# Shaping a nanobody against RsfS

The target is the ribosomal silencing factor RsfS.

Target sequence: MNKTAEKQALIDKIVEAIQDVKGEDIMIFDLSNIENSVAETFVICSGNSNTQVAALAGSVEKKVRNELHDRPWHVEGAENAMWVLVDYVSVVVHIFQKQVREYYDIEELWGDAVITRIENE

Starting nanobody, numbered sequentially along the chain: QVQLQESGGGLVQPGGSLRLSCAASGDISSFNRMGWYRQSPGKQRELVATIIPGGYTAHVYSVKGRFTISRENAKNAWYLQMNSLKPEDTGVYYCHASASPDDESWGQGTQVTVSS

Predicted complex (target, then binder):
């Protein structure tokens, strides 16, 4: 499987894992058009509580490990679960509590990206 | 409680460079966001560049390719390297950090003036 197909399979599984746990406001940022970006893709979603944010992160890691045999390079923020980062290098997953996402307004920071919105469940 | 102090501002000619530094009085490892804002007289304070979890950075469009934010956790500090400075970059530059929506800190500001 070439690297583009591998990245897309990773994105697809991440989105599925988020939907399995009812993650909200799923957005995919294609950063490949941004010069000097170290990441190619962000996947962003929200949970309503620290418990749901932790469950979202766990769902992503489990599904990607079980189905794609891949593990994150780095995970940050899991202990307080206000903003969890799960970093697969080419794809970086950002999982927020909703009020934290609104405060930091992270999607505006990469407004130059090509953005795909996934329909809420 | 984290206290922030800027340094490195000054007067520079167009096309010149400056490096701003922000020193924090406490451990910045728990911050969800740290960055630089600027304010010209009569205008609102605006974001310039930021660092988020994972060490990823973002810069506003008007400074992309010219400014670079970086951090040095061992010194509790982050920096703004400003190259190819223009008169419109003139303003007071503030460092900012946030551990949570309810726990944020601002520096006092350092003046940057770009004038021939």

All structures and binding outcomes here are computed, not measured.

## 1. A58L and S100G

The first mutant combines A58L in the nanobody's CDR2 with S100G in CDR3, and its predicted binding is far weaker. In the starting design, Ala58 rests against the target's Trp110 and Ser100 against its Met82. Leucine adds bulk and glycine adds flexibility, but the mutant has no reliable pose, and this pairing cannot separate their effects. The starting sequence remains the working design.

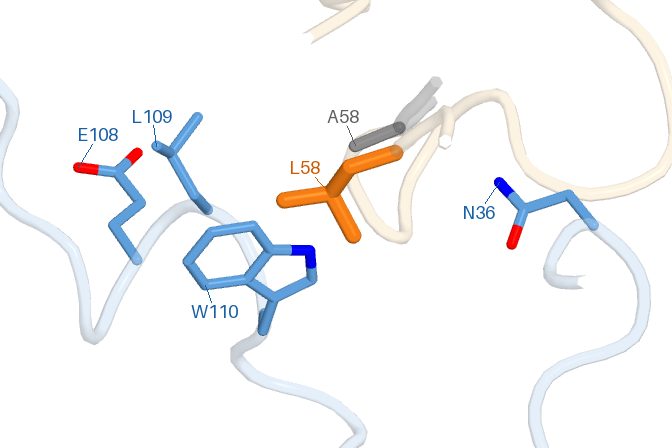
A58L near target Leu109 and Trp110, with the old side chain in gray, the new one in orange and target residues in blue. Throughout, dashed lines are the polar contacts of just the one model drawn; the text follows the consensus of the predictions, so the two can differ.

## 2. I52G

I52G, in CDR2, is predicted to be strongly deleterious. Ile52 lies against the target's Trp83 and Trp110, and with glycine the model finds no convincing complex. Removing the side chain probably leaves a gap beside those hydrophobic rings.

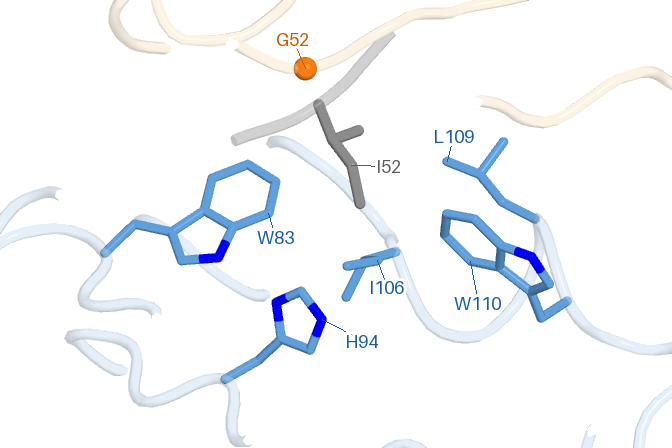
I52G laid onto the working design's pose, with target Trp83, Ile106 and Trp110.

## 3. I52T

Threonine at the same position, I52T, comes out far behind in the prediction, with no dependable pose. It branches like isoleucine but is shorter and polar, which suggests that the target's tryptophans need more nonpolar surface than it offers.

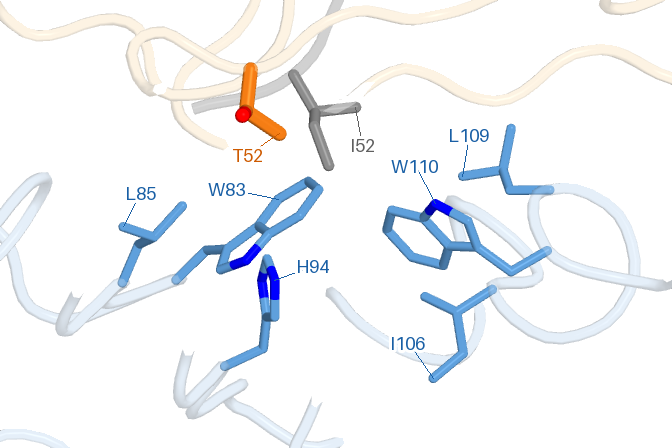
I52T among target Trp83, Ile106, Leu109 and Trp110.

## 4. P101V

With P101V in CDR3, the nanobody is much less likely to bind, by the model. Pro101 touches the target's Tyr103, while the valine mutant cannot be placed with confidence. Valine is also nonpolar, so what is missing may be proline's ring shape or its restraint on the backbone.

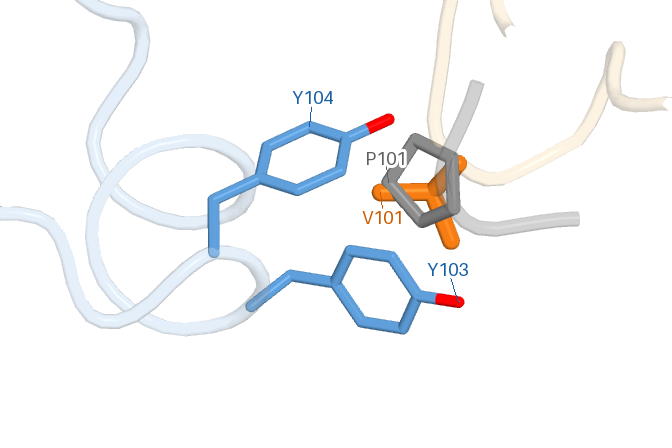
P101V beside target Tyr103 and Tyr104.

## 5. Y56A and S98N

Pairing Y56A in CDR2 with S98N in CDR3 makes predicted binding far weaker. Tyr56 sits among the target's Val38, Ala39, Leu85 and Val92 and hydrogen bonds to Asp87; Ser98 touches and hydrogen bonds to target Tyr104. No trustworthy pose emerges. Alanine could leave a cavity and asparagine could crowd its site, so either may be responsible.

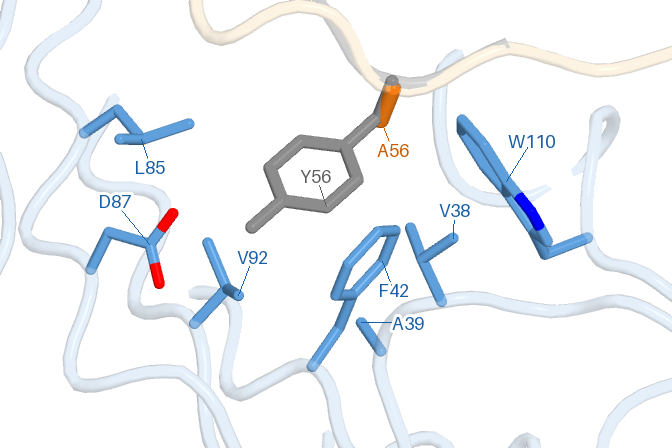
Y56A laid onto the working design's pose, with target Val38, Leu85, Asp87 and Val92.

## 6. Y56F

Y56F is predicted to be roughly neutral. Phenylalanine gives up the hydrogen bond to target Asp87, keeps the nonpolar contacts and adds one with Phe42, while the nanobody's Ala58 now reaches target Leu109. The ring seems to matter more than the hydroxyl, although the new packing may be offsetting the lost bond. The working design keeps tyrosine.

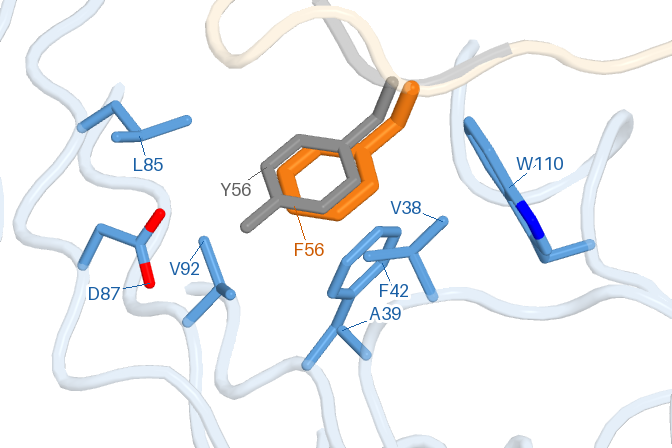
Y56F among target Val38, Phe42, Leu85, Asp87 and Val92.

## 7. S98Y

The S98Y mutant is predicted to bind much more weakly. Serine's small side chain hydrogen bonds to target Tyr104 at close quarters. A tyrosine probably cannot fit the same space, though there is no reliable structure to confirm a clash.

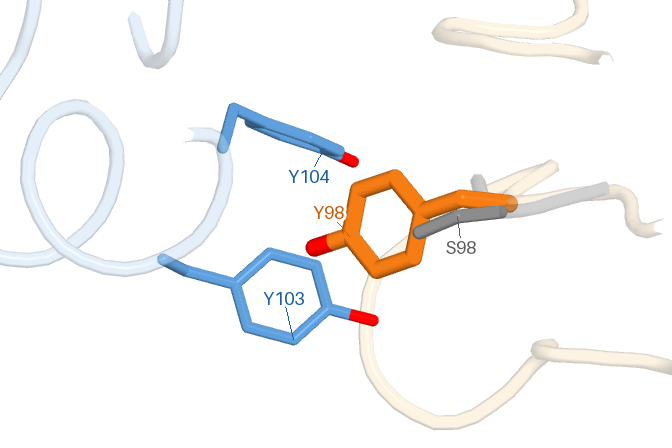
S98Y laid onto the working design's pose, beside target Tyr103 and Tyr104.

## 8. P101I

P101I falls far behind the working design in the prediction. Proline's contact with target Tyr103 gives way to an uncertain pose. Isoleucine offers more hydrophobic surface than valine and still fails to replace proline, which again points to loop geometry.

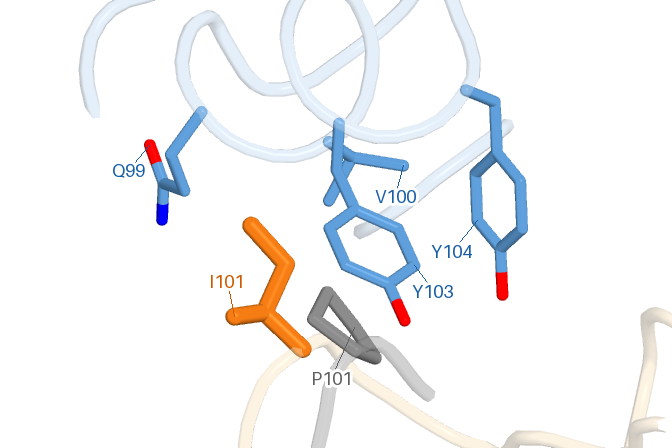
P101I near target Val100, Tyr103 and Tyr104.

## 9. T50F and I52T

Together, the CDR2 substitutions T50F and I52T are predicted to be highly deleterious. Thr50 normally meets target Leu109, and Ile52 meets Trp83 and Trp110, but the mutant has no credible placement. Since I52T is damaging alone, this shows only that Phe50 does not rescue it.

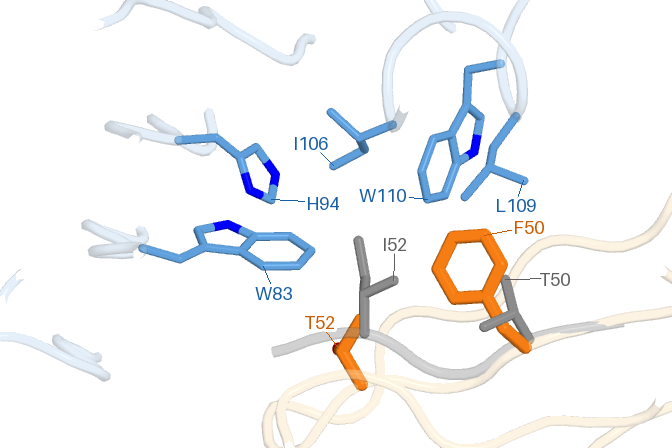
T50F and I52T laid onto the working design's pose, with target Trp83, Leu109 and Trp110.

## 10. T57W

T57W, in CDR2, leaves the nanobody far less likely to bind, by the model. Thr57 only grazes target Trp110, and the mutant yields no firm pose. So slight a contact does not explain so large a loss.

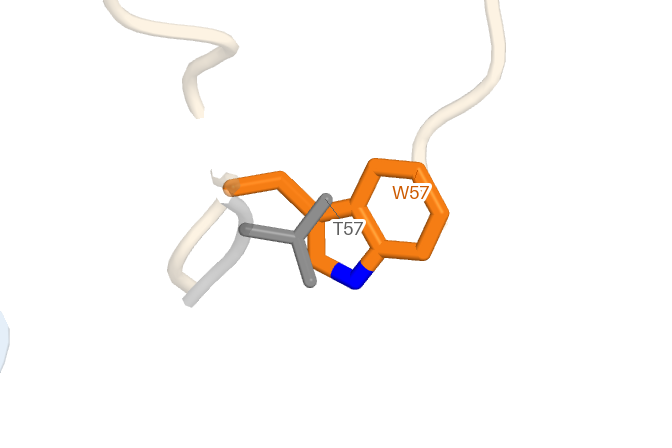
T57W, with no target residue close enough to be drawn.

## 11. R33M and E104D

R33M in CDR1 with E104D in CDR3 comes out ahead in the prediction. Met33 loses arginine's hydrogen bond to the backbone of target Tyr104 but still lies against that residue. The nanobody's Asp104 keeps glutamate's hydrogen bond to target Tyr103, and its Pro101 gains contact with target Tyr104.

An uncharged methionine may suit this aromatic patch, or the shorter acid may let CDR3 settle closer; neither can be credited alone. Both substitutions enter the working design.

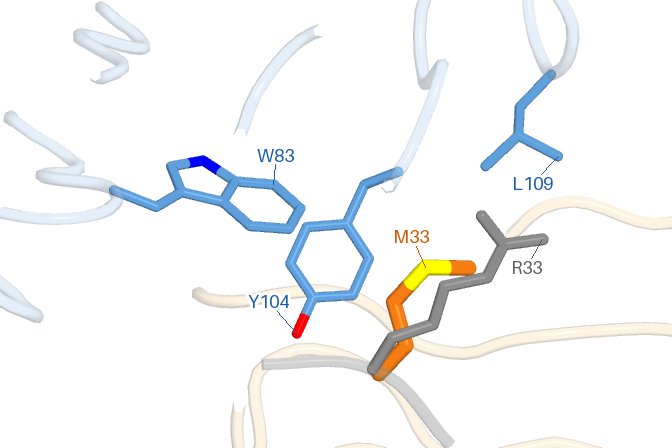
R33M near target Trp83, Tyr104 and Leu109.

## 12. S100G

Adding S100G alone makes predicted binding stronger. Serine's contact with target Met82 is replaced by a hydrogen bond from the Gly100 backbone to target Tyr104, while the nanobody's Pro101 loses touch with that tyrosine. Glycine's freedom plausibly lets the backbone turn to make this bond.

S100G is carried forward. Its success casts suspicion on A58L in the first mutant, although the surrounding sequence now differs.

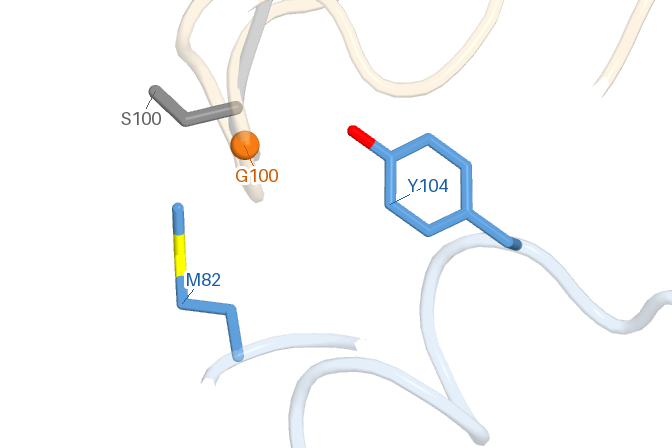
S100G beside target Met82 and Tyr104.

## 13. M33Y

M33Y is predicted to be severely deleterious. In the working design, Met33 now touches both Trp83 and Tyr104 of the target; with tyrosine, the complex is poorly defined. A rigid ring may not fit where the flexible chains of methionine and arginine do.

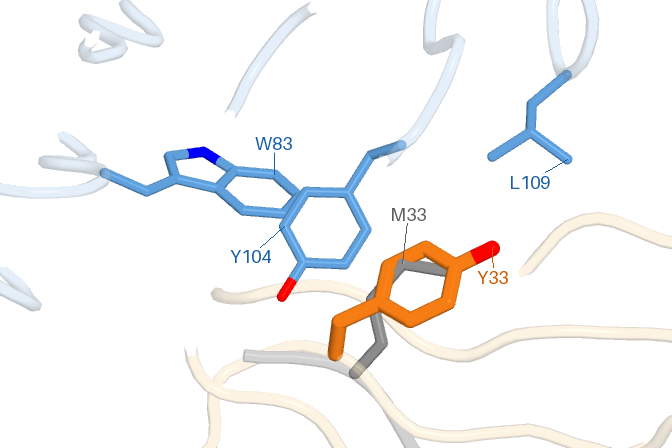
M33Y near target Trp83, Tyr104 and Leu109.

## 14. D104W

Predicted binding is much weaker with D104W. The nanobody's Asp104 hydrogen bonds to target Tyr103, as glutamate does in the starting design. Tryptophan is bulky and has no side-chain oxygen to accept such a bond, which may be why no convincing pose forms.

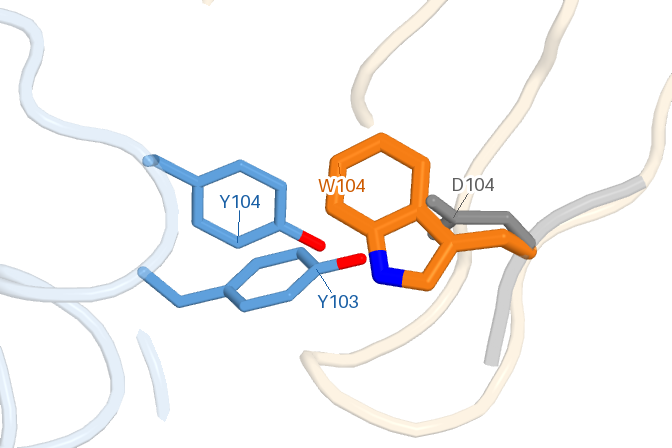
D104W laid onto the working design's pose, beside target Tyr103 and Tyr104.

## 15. Y56L

The Y56L mutant lands far behind in the prediction. Tyr56 here contacts the target's Val38, Ala39, Phe42, Leu85 and Val92 and hydrogen bonds to Asp87, whereas leucine gives no settled complex. Given the earlier tolerance of phenylalanine, the site appears to need a flat aromatic ring as well as hydrophobicity.

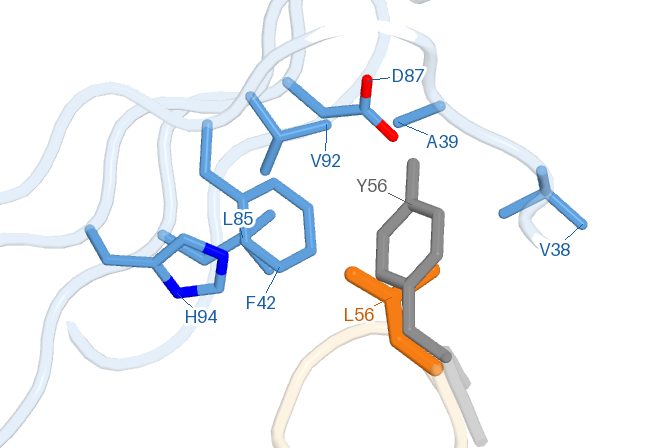
Y56L among target Val38, Phe42, Leu85, Asp87 and Val92.

## 16. P53R

With P53R in CDR2, the nanobody is predicted to bind more tightly. Arginine retains proline's contacts with target Glu76, Trp83 and Leu85 and adds a salt bridge to Glu76. Its long nonpolar stem probably preserves the packing while its charged tip pairs with the acid.

Elsewhere in the nanobody, Ile52 gains target Ile106, Pro101 gains target Met82 and Tyr104, and Met33 loses target Trp83. Arg53 joins the working design.

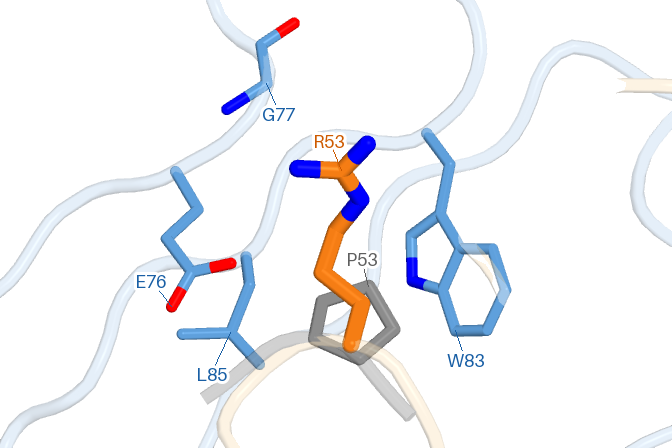
P53R beside target Glu76, Trp83 and Leu85.

## 17. A58I

A58I makes binding far less likely, by the model. Isoleucine keeps alanine's contact with target Trp110 and adds Leu109, but the nanobody's Thr50 loses Leu109 and its Ile52 loses target Ile106. The larger side chain seems to prop its neighbors away from the surface, so a local gain comes at a wider cost.

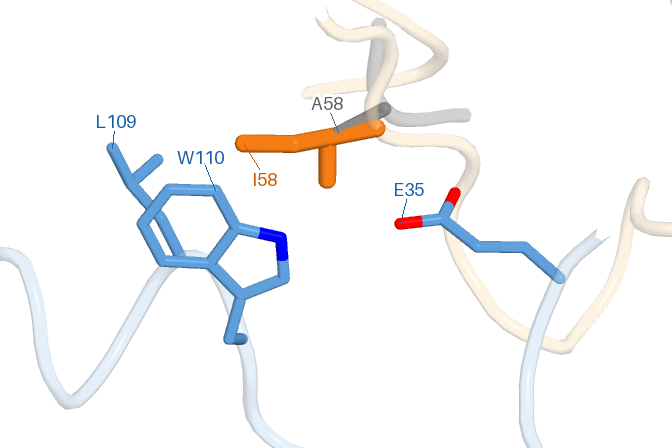
A58I near target Glu35, Leu109 and Trp110.

## 18. R53T

The R53T mutant is predicted to bind more weakly. Threonine still touches target Trp83 and Leu85, but offers Glu76 a hydrogen bond in place of the salt bridge. That suggests arginine's charge and reach are valuable here, and Arg53 stays.

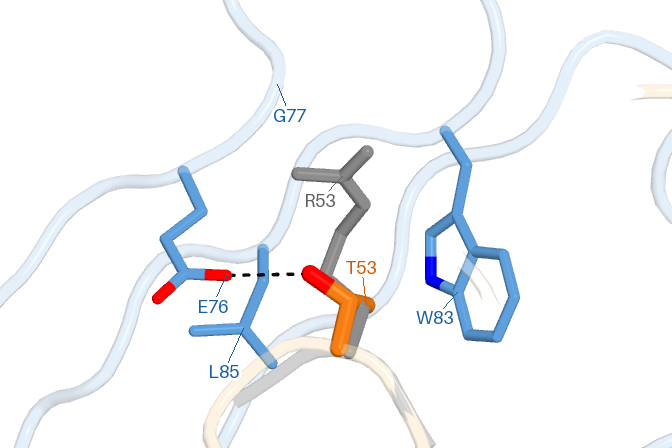
R53T beside target Glu76, Trp83 and Leu85.

## What the predictions favor

The best design carries R33M, P53R, S100G and E104D. It comes out far ahead of the start in the prediction, with a confidently modelled interface.

Final sequence: QVQLQESGGGLVQPGGSLRLSCAASGDISSFNMMGWYRQSPGKQRELVATIIRGGYTAHVYSVKGRFTISRENAKNAWYLQMNSLKPEDTGVYYCHASAGPDDDSWGQGTQVTVSS

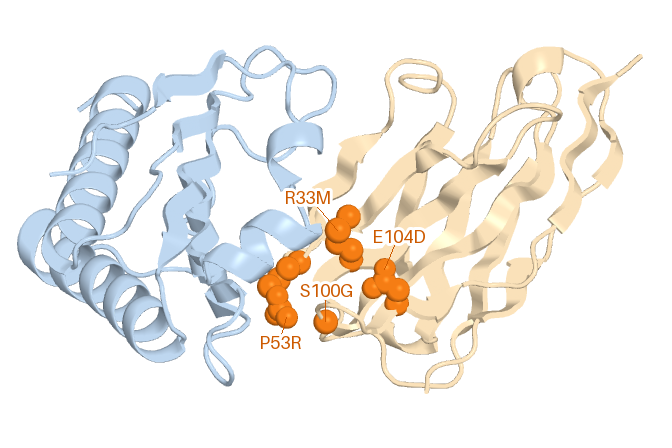
The final complex, with RsfS in pale blue, the nanobody in pale orange and side chains that differ from the start as orange spheres.

In CDR2, the predictions favor close hydrophobic packing: an aromatic ring at 56 against the target's Phe42, Leu85 and Val92, and isoleucine at 52 against its Trp83, Ile106 and Trp110. A small alanine at 58 appears to let Thr50 reach target Leu109. Positive charges meet the target's acids, with Arg53 pairing with Glu76 and the framework's Lys64, never varied here, with Asp112.

Around the target's Tyr103 and Tyr104, the model prefers a flexible side chain at nanobody position 33 and compact residues in CDR3. Ser98, the Gly100 backbone and an acid at 104 supply hydrogen bonds, as does the unchanged Asn32 in CDR1, while Pro101 lies against both tyrosines.

The predictions argue against shrinking Ile52, losing the ring at 56, swapping Pro101 for a branched residue, enlarging Ala58, or placing large aromatics at 33, 57, 98 or 104. What they reward on RsfS is keeping the hydrophobic fit while adding a well-placed backbone hydrogen bond or a complementary charge.